How does a small helical protein hold on to a surface where acidic side chains lie right beside greasy ones? It has to cover the nonpolar groups without stranding charges or backbone carbonyls that water would otherwise satisfy. That is the problem posed by this site on the FeS cluster biogenesis domain-containing protein from Ligilactobacillus agilis.

The target sequence is: MYLTVTTEAKEKLAPFADFDLLLDYDDGVGPLSKTGSCTLDGGFRIIAVKPGTYAKDYSETLDSDLGPVRYKDYTDMFMDNNMKLQINPVNKLLKLSGNSSGELTASVAIVDATNN

The starting design, a 70-residue minibinder, is: HLSPREQRVIKNIFKALEMRFELREMRASGESSPEEVEEFEHDLKVRIRLLKMVAKGNSFLRFVFNLVLN

Predicted starting complex, target first:
Amino acid sequence: MYLTVTTEAKEKLAPFADFDLLLDYDDGVGPLSKTGSCTLDGGFRIIAVKPGTYAKDYSETLDSDLGPVRYKDYTDMFMDNNMKLQINPVNKLLKLSGNSSGELTASVAIVDATNN
Amino acid sequence: HLSPREQRVIKNIFKALEMRFELREMRASGESSPEEVEEFEHDLKVRIRLLKMVAKGNSFLRFVFNLVLN
């Protein structure tokens, strides 16, 4: 699997260059999930964390234009082999798409968890 | 014949079955704290719900889900 990241999307994530990035399917499982969030649409987030943290829960690595991005192993069933993170030119929101599925998440939240 | 996504779903169906047996063993042994057991059960319930949701759109995956986890 591979995640392509456009120049504009890289610029949004530039503040986290010294941190690890997680591609998080927000399903209510893991140390970064809040009670009650499991009622959500089950969309993807990008979470910035201190290097090496939460390795047990985010045990898999996805190659990308930003280097390695970690994820929860079973959430690969919601991914395509080729995915793209880009800015929607109309609403300026970060979006995630896949080569087979099309849109995976219309508005990808960027979460700063570098102090956890 | 199976797509990469279908293969991942089937893999995770069997992993959920393994987790169900592990939960049963955790309860029987008494070595895990009540909090650890509850967290594991929550994770299993979420996984089964996600697998059911993903399988809805695919009759083959729904058949495998029901055969293994029902």

All structures here are generated by a model, and every effect on binding is computed from them rather than measured.

The site combines the target's helical residues D73, Y74, D76, M77 and F78 with nearby loops. From the binder's first helix, R5, R8, K11, N12 and K15 make mostly polar contacts. From its second, V46, R47, L50, L51, M53 and V54 lie against the target's D27, V29, Y74, M77 and F78. Each variant is compared with the reference, meaning the best design so far.

Basically, R8E pushes predicted binding far downward. The binder's R8 rests against the target's M1, D76 and M77, and hydrogen-bonds to N81 and the backbone of M79. With glutamate, the model finds no reliable bound arrangement. A carboxylate cannot donate to a backbone carbonyl, and it probably repels the target's D76 too.

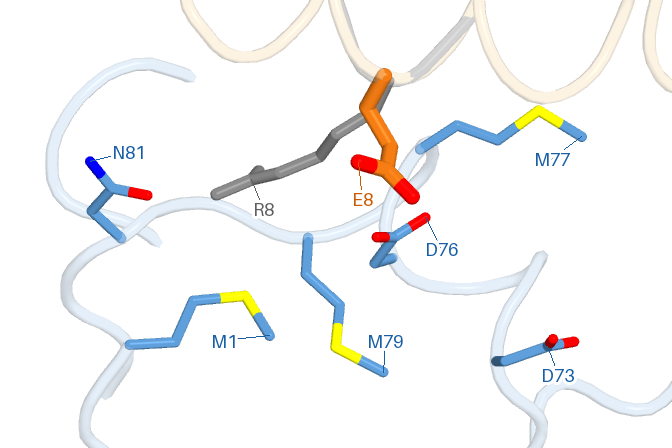
R8E laid onto the earlier design's pose near target M1, D76, M77, M79 and N81, with the old side chain gray, the new one orange and target residues blue. Throughout, dashed lines are the polar contacts of just the one model drawn; a bond that most other predictions lack is treated as absent in the text.

Applied to the reference, R8F strongly disfavors binding in the model. The complex again cannot be placed with confidence. Phenylalanine could in principle cover the target's M77, but it has no charge to offer D76 and no donor for M79 or N81. Simply avoiding a negative charge appears insufficient.

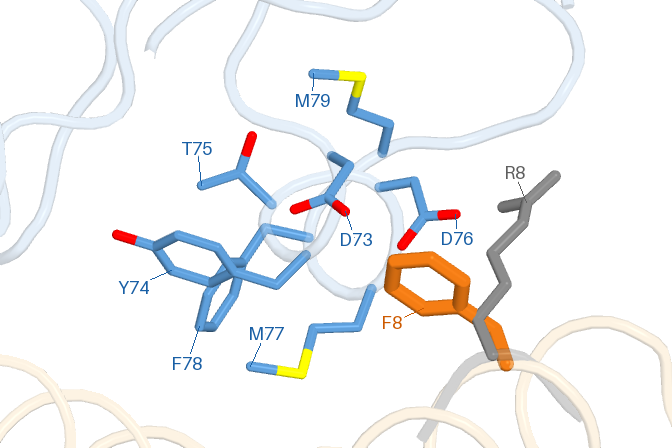
R8F laid onto the earlier design's pose, with target residues D73 through M79.

With R47E in place, the binder is predicted to underperform the reference by a wide margin. The arginine, on the second helix, lies against the target's Y74, whereas the glutamate variant has no trustworthy pose. The mutation shortens the side chain and reverses its charge near an acidic stretch of the target, and either change could contribute.

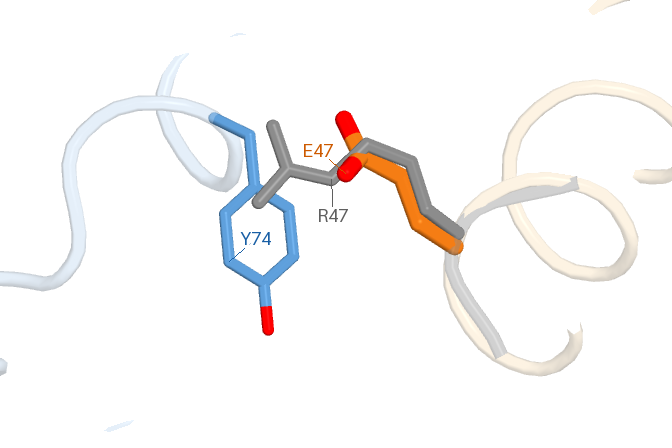
Close-up of R47E beside the target's Y74.

L51W is expected to disfavor complex formation heavily. The binder's L51 meets the target's M77, and with tryptophan the docking becomes uncertain. Both side chains are hydrophobic, so the likely trouble is shape: a broad, rigid indole may not fit where leucine does.

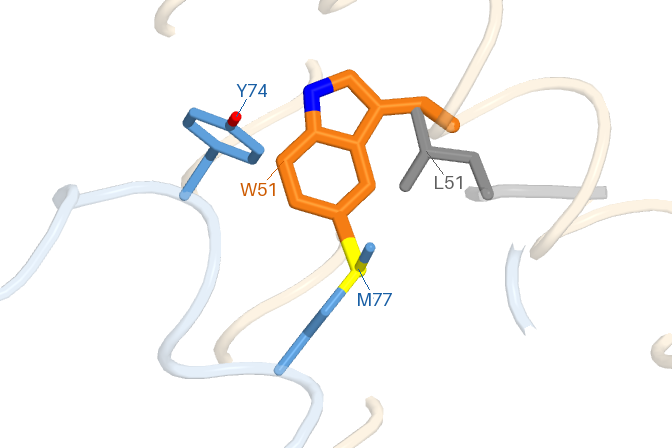
Close-up of L51W with the target's Y74 and M77.

Against the reference, the D43E variant wins on predicted affinity. Aspartate at this second-helix position only grazes the target's loop residue V29, while glutamate settles against it. The charge is unchanged, so the extra methylene plausibly supplies useful reach and nonpolar surface. This variant becomes the reference. Its model also shows the binder's R47 in a salt bridge with the target's D73, and the binder's H42 hydrogen-bonded to the backbone of the target's G28.

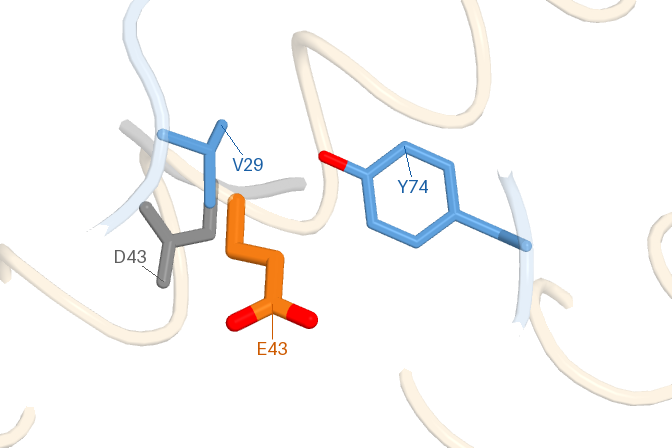
Close-up of D43E with the target's V29 and Y74.

The R5Q variant probably binds about as strongly as the reference, according to the model. The binder's R5 lies against the target's M77 and F78, forms a salt bridge with D80, and hydrogen-bonds to S101 and the backbones of M77 and M79. Glutamine keeps only the interactions with M77, and the bridge from binder K15 to target D73 also disappears. The contacts do not explain why so much loss costs so little, though exposed polar interactions often gain little over hydration. R5 stays.

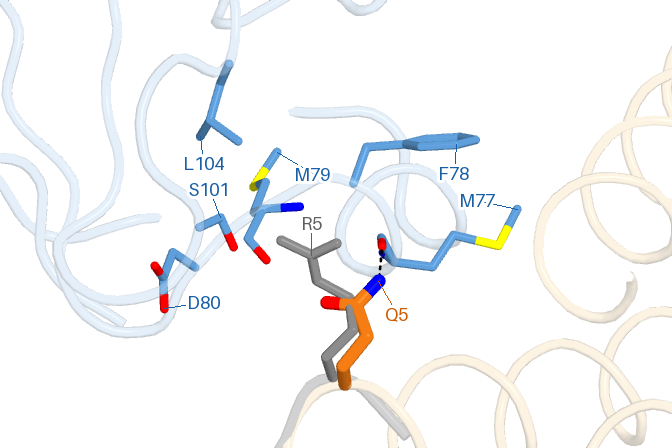
Close-up of R5Q with the target's M77, F78, M79, D80, S101 and L104.

Basically, R47S sends computed binding sharply downward. Serine is too short to reproduce either the arginine's salt bridge to the target's D73 or its contact with Y74, and no dependable pose emerges. Since serine is neutral, repulsion is unlikely to be the whole story of R47E.

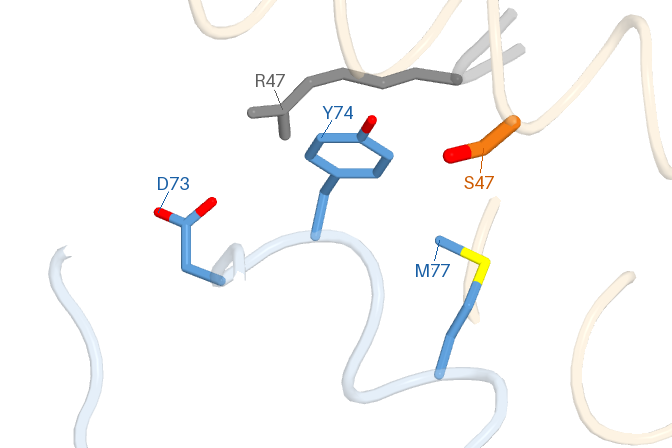
Close-up of R47S with the target's D73, Y74 and M77.

Applied to the reference, R47L is predicted to disfavor binding. Leucine keeps the contact with the target's Y74 but gives up the bridge to D73, while the binder's N12 picks up a contact with the target's M77. The loss is milder than with serine or glutamate. Together, these variants suggest that arginine has two jobs here: its hydrocarbon stem covers the tyrosine, and its charged tip pairs with the aspartate.

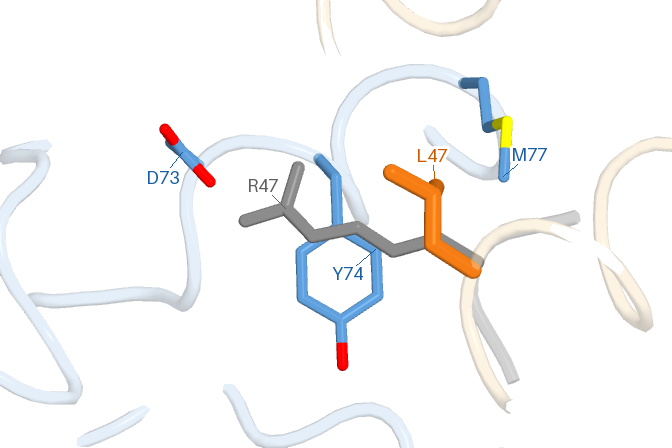
Close-up of R47L with the target's D73, Y74 and M77.

With V46R in place, the modelled binder falls far short of the reference. Valine sits against the target's D27 and V29; arginine keeps V29 but trades D27 for C38. Elsewhere, binder M53 gains target L40 and binder V54 gains target M77. However, the binder's N12 and H42 lose their hydrogen bonds to the target backbone at Y74 and G28, and its E43 comes away from V29. The long side chain seems to shift how the binder sits, at a cost the new contacts do not repay.

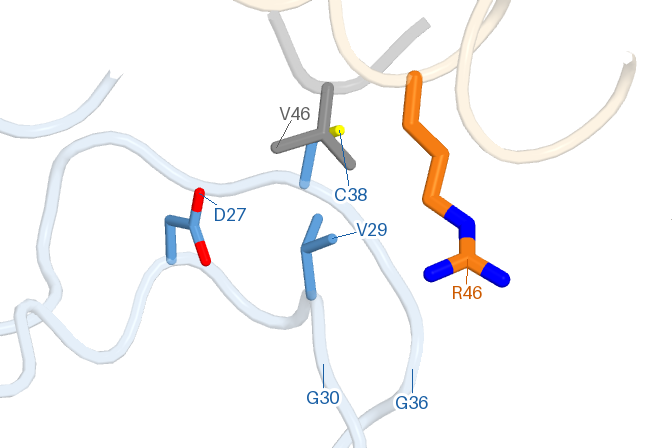
Close-up of V46R with the target's D27, V29, G30, G36 and C38.

V54L likely favors complex formation, by the model's estimate. Valine on the second helix reaches the target's F78, while the longer leucine spans both M77 and F78. The binder's N12 also gains contact with that methionine. In exchange, N12 loses its hydrogen bond to the target's Y74 backbone, binder K15 loses target D73, and binder L50 loses target D27. Fuller burial of the hydrophobic patch apparently outweighs these losses, and leucine is also the better helix former. The reference now carries D43E and V54L.

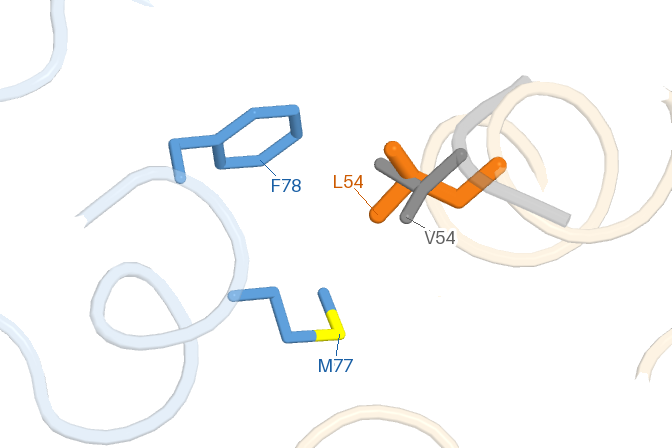
Close-up of V54L with the target's M77 and F78.

Against the reference, the P4D variant roughly ties on computed affinity. Proline, near the start of the first helix, hardly reaches the target's N81, whereas aspartate hydrogen-bonds to it. A bond at the edge of an interface may do little more than replace one to water. The mutation is not kept.

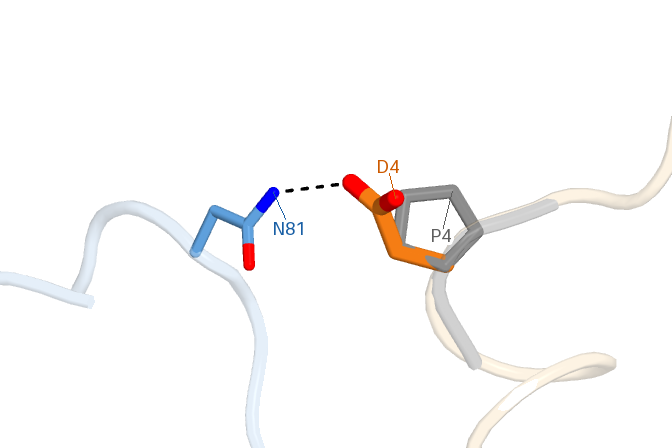
Close-up of P4D beside the target's N81.

The V9F variant is predicted to bind about as strongly as the reference. The binder's V9 rests on the target's M77, but phenylalanine only brushes it, and the binder's R8 loses a hydrogen bond to the target's D76 backbone. A larger side chain does not guarantee more contact, and this one seems to add little useful surface. V9 remains.

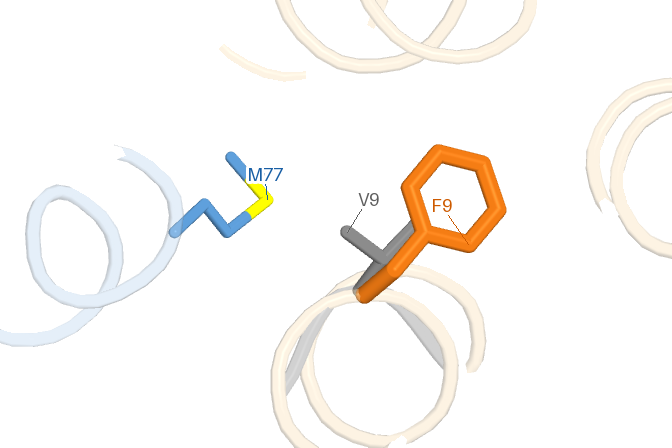
Close-up of V9F beside the target's M77.

Basically, R49Y moves predicted binding nowhere. This second-helix arginine has no persistent partner on the target, and tyrosine merely skims the target's T39 and L40. Meanwhile, the binder's M53 loses contact with the target's F78. The position looks peripheral, and the reference is unchanged.

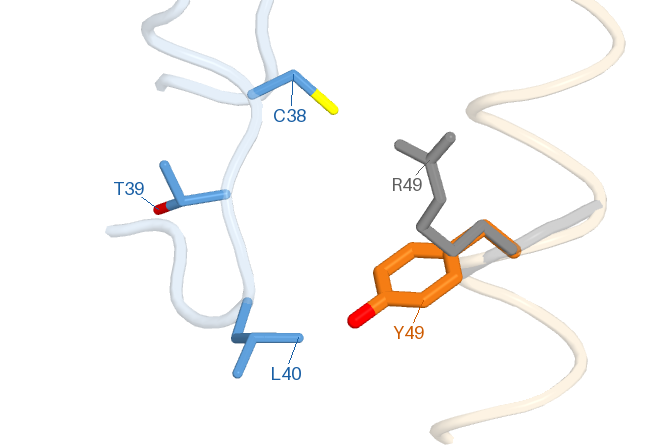
Close-up of R49Y with the target's C38, T39 and L40.

Applied to the reference, L50V severely disfavors modelled binding. The binder's L50 touches the aromatic target residues Y74 and F78, and with valine the model cannot settle on a complex. The shorter, beta-branched side chain probably leaves a gap in the middle of the interface. This mirrors position 54, where leucine is also preferred to valine.

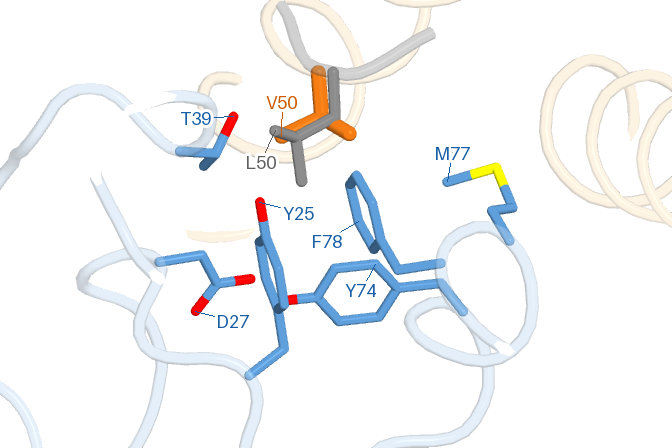
Close-up of L50V with the target's Y25, D27, T39, Y74, M77 and F78.

With R8L in place, the binder appears in the model to trail the reference badly. Here the arginine hydrogen-bonds to the target's N81 and the backbones of D76 and M79, while lying along M1, D76 and M77. Leucine can imitate only part of the nonpolar stem, and it yields no convincing pose. As with phenylalanine, the target's polar groups would be left without a partner.

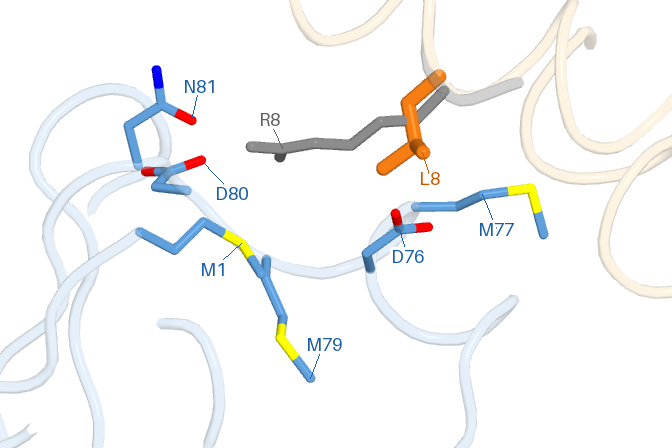
R8L laid onto the earlier design's pose, with the target's M1, D76, M77, M79, D80 and N81.

R8M is computed to disfavor complex formation strongly. Methionine is long, flexible and unbranched, which makes it a fair mimic of the arginine stem that lies against the target's M77. Even so, its bound structure is unresolved. This points to the charged, hydrogen-donating tip as the missing ingredient.

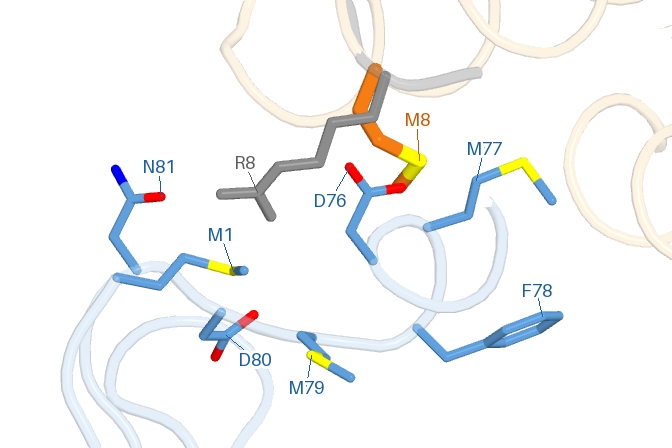
R8M laid onto the earlier design's pose, with the target's M1, D76 through D80, and N81.

Against the reference, the N12F variant loses heavily on predicted affinity. The first-helix asparagine tucks against the target's Y74 and M77 and hydrogen-bonds to D76. With phenylalanine, no credible complex is found. Hydrophobic neighbors might seem to invite a ring, but it removes the hydrogen bond and may crowd the space. This variant cannot separate those effects.

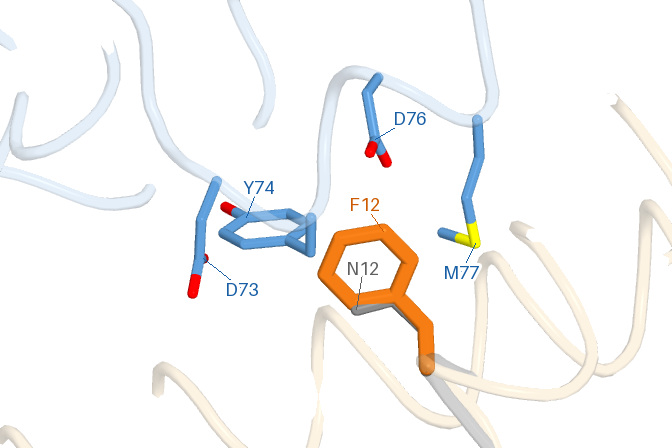
Close-up of N12F with the target's D73, Y74, D76 and M77.

The R8K variant probably binds more strongly than the reference, as modelled. Lysine retains the contacts with the target's D76 and M77 and the hydrogen bonds to N81 and the M79 backbone. It gives up M1 and the bond to the D76 backbone, while the binder's K15 regains its salt bridge with the target's D73. Lysine keeps the positive, hydrogen-donating tip that glutamate, phenylalanine, leucine and methionine all lack, which probably explains why it is accepted. Its advantage over arginine is less clear, but may reflect a slimmer fit or the restored bridge. The mutation is kept.

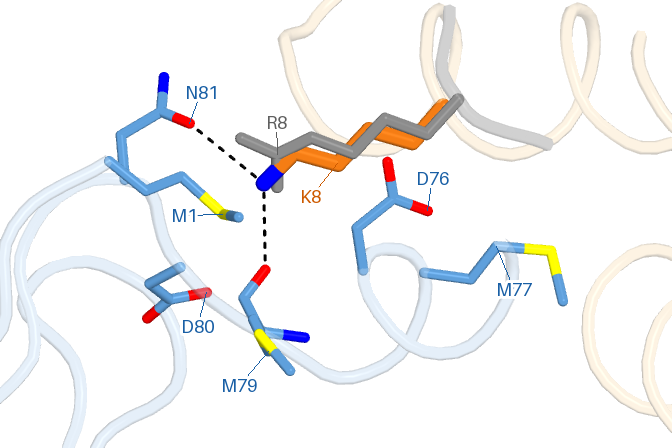
Close-up of R8K with the target's M1, D76, M77, M79, D80 and N81.

The best design overall carries D43E, V54L and R8K. It has a confidently modelled interface and is predicted to bind far better than the starting design.

Its sequence is: HLSPREQKVIKNIFKALEMRFELREMRASGESSPEEVEEFEHELKVRIRLLKMLAKGNSFLRFVFNLVLN

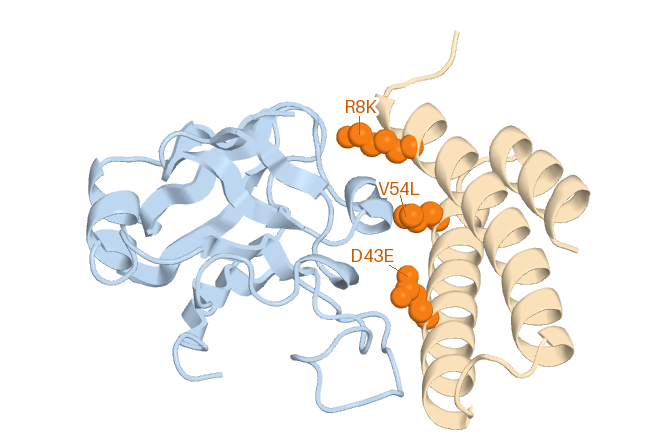
The final complex, with the target pale blue, the binder pale orange and the side chains that differ from the start as orange spheres.

For this target, the predictions favor a closely fitted hydrophobic center with positive and polar groups beside it. Leucines at binder positions 50, 51 and 54 cover the target's Y74, M77 and F78. Position 8 needs a long, positive hydrogen donor, preferably lysine, to meet the target's D76, M79 backbone and N81. Position 47 does best with arginine, which serves both the target's D73 and Y74, and position 12 prefers its small polar asparagine to a ring. Against the target's V29 loop, the models favor a compact valine at 46 and the reach of glutamate at 43.

The changes to avoid are acidic or nonpolar residues at 8, loss of the arginine at 47, a shorter side chain at 50, and bulky replacements at 12, 46 or 51. Binder positions 4, 5, 9 and 49 tolerate the mutations tried, but offer no predicted gain from them.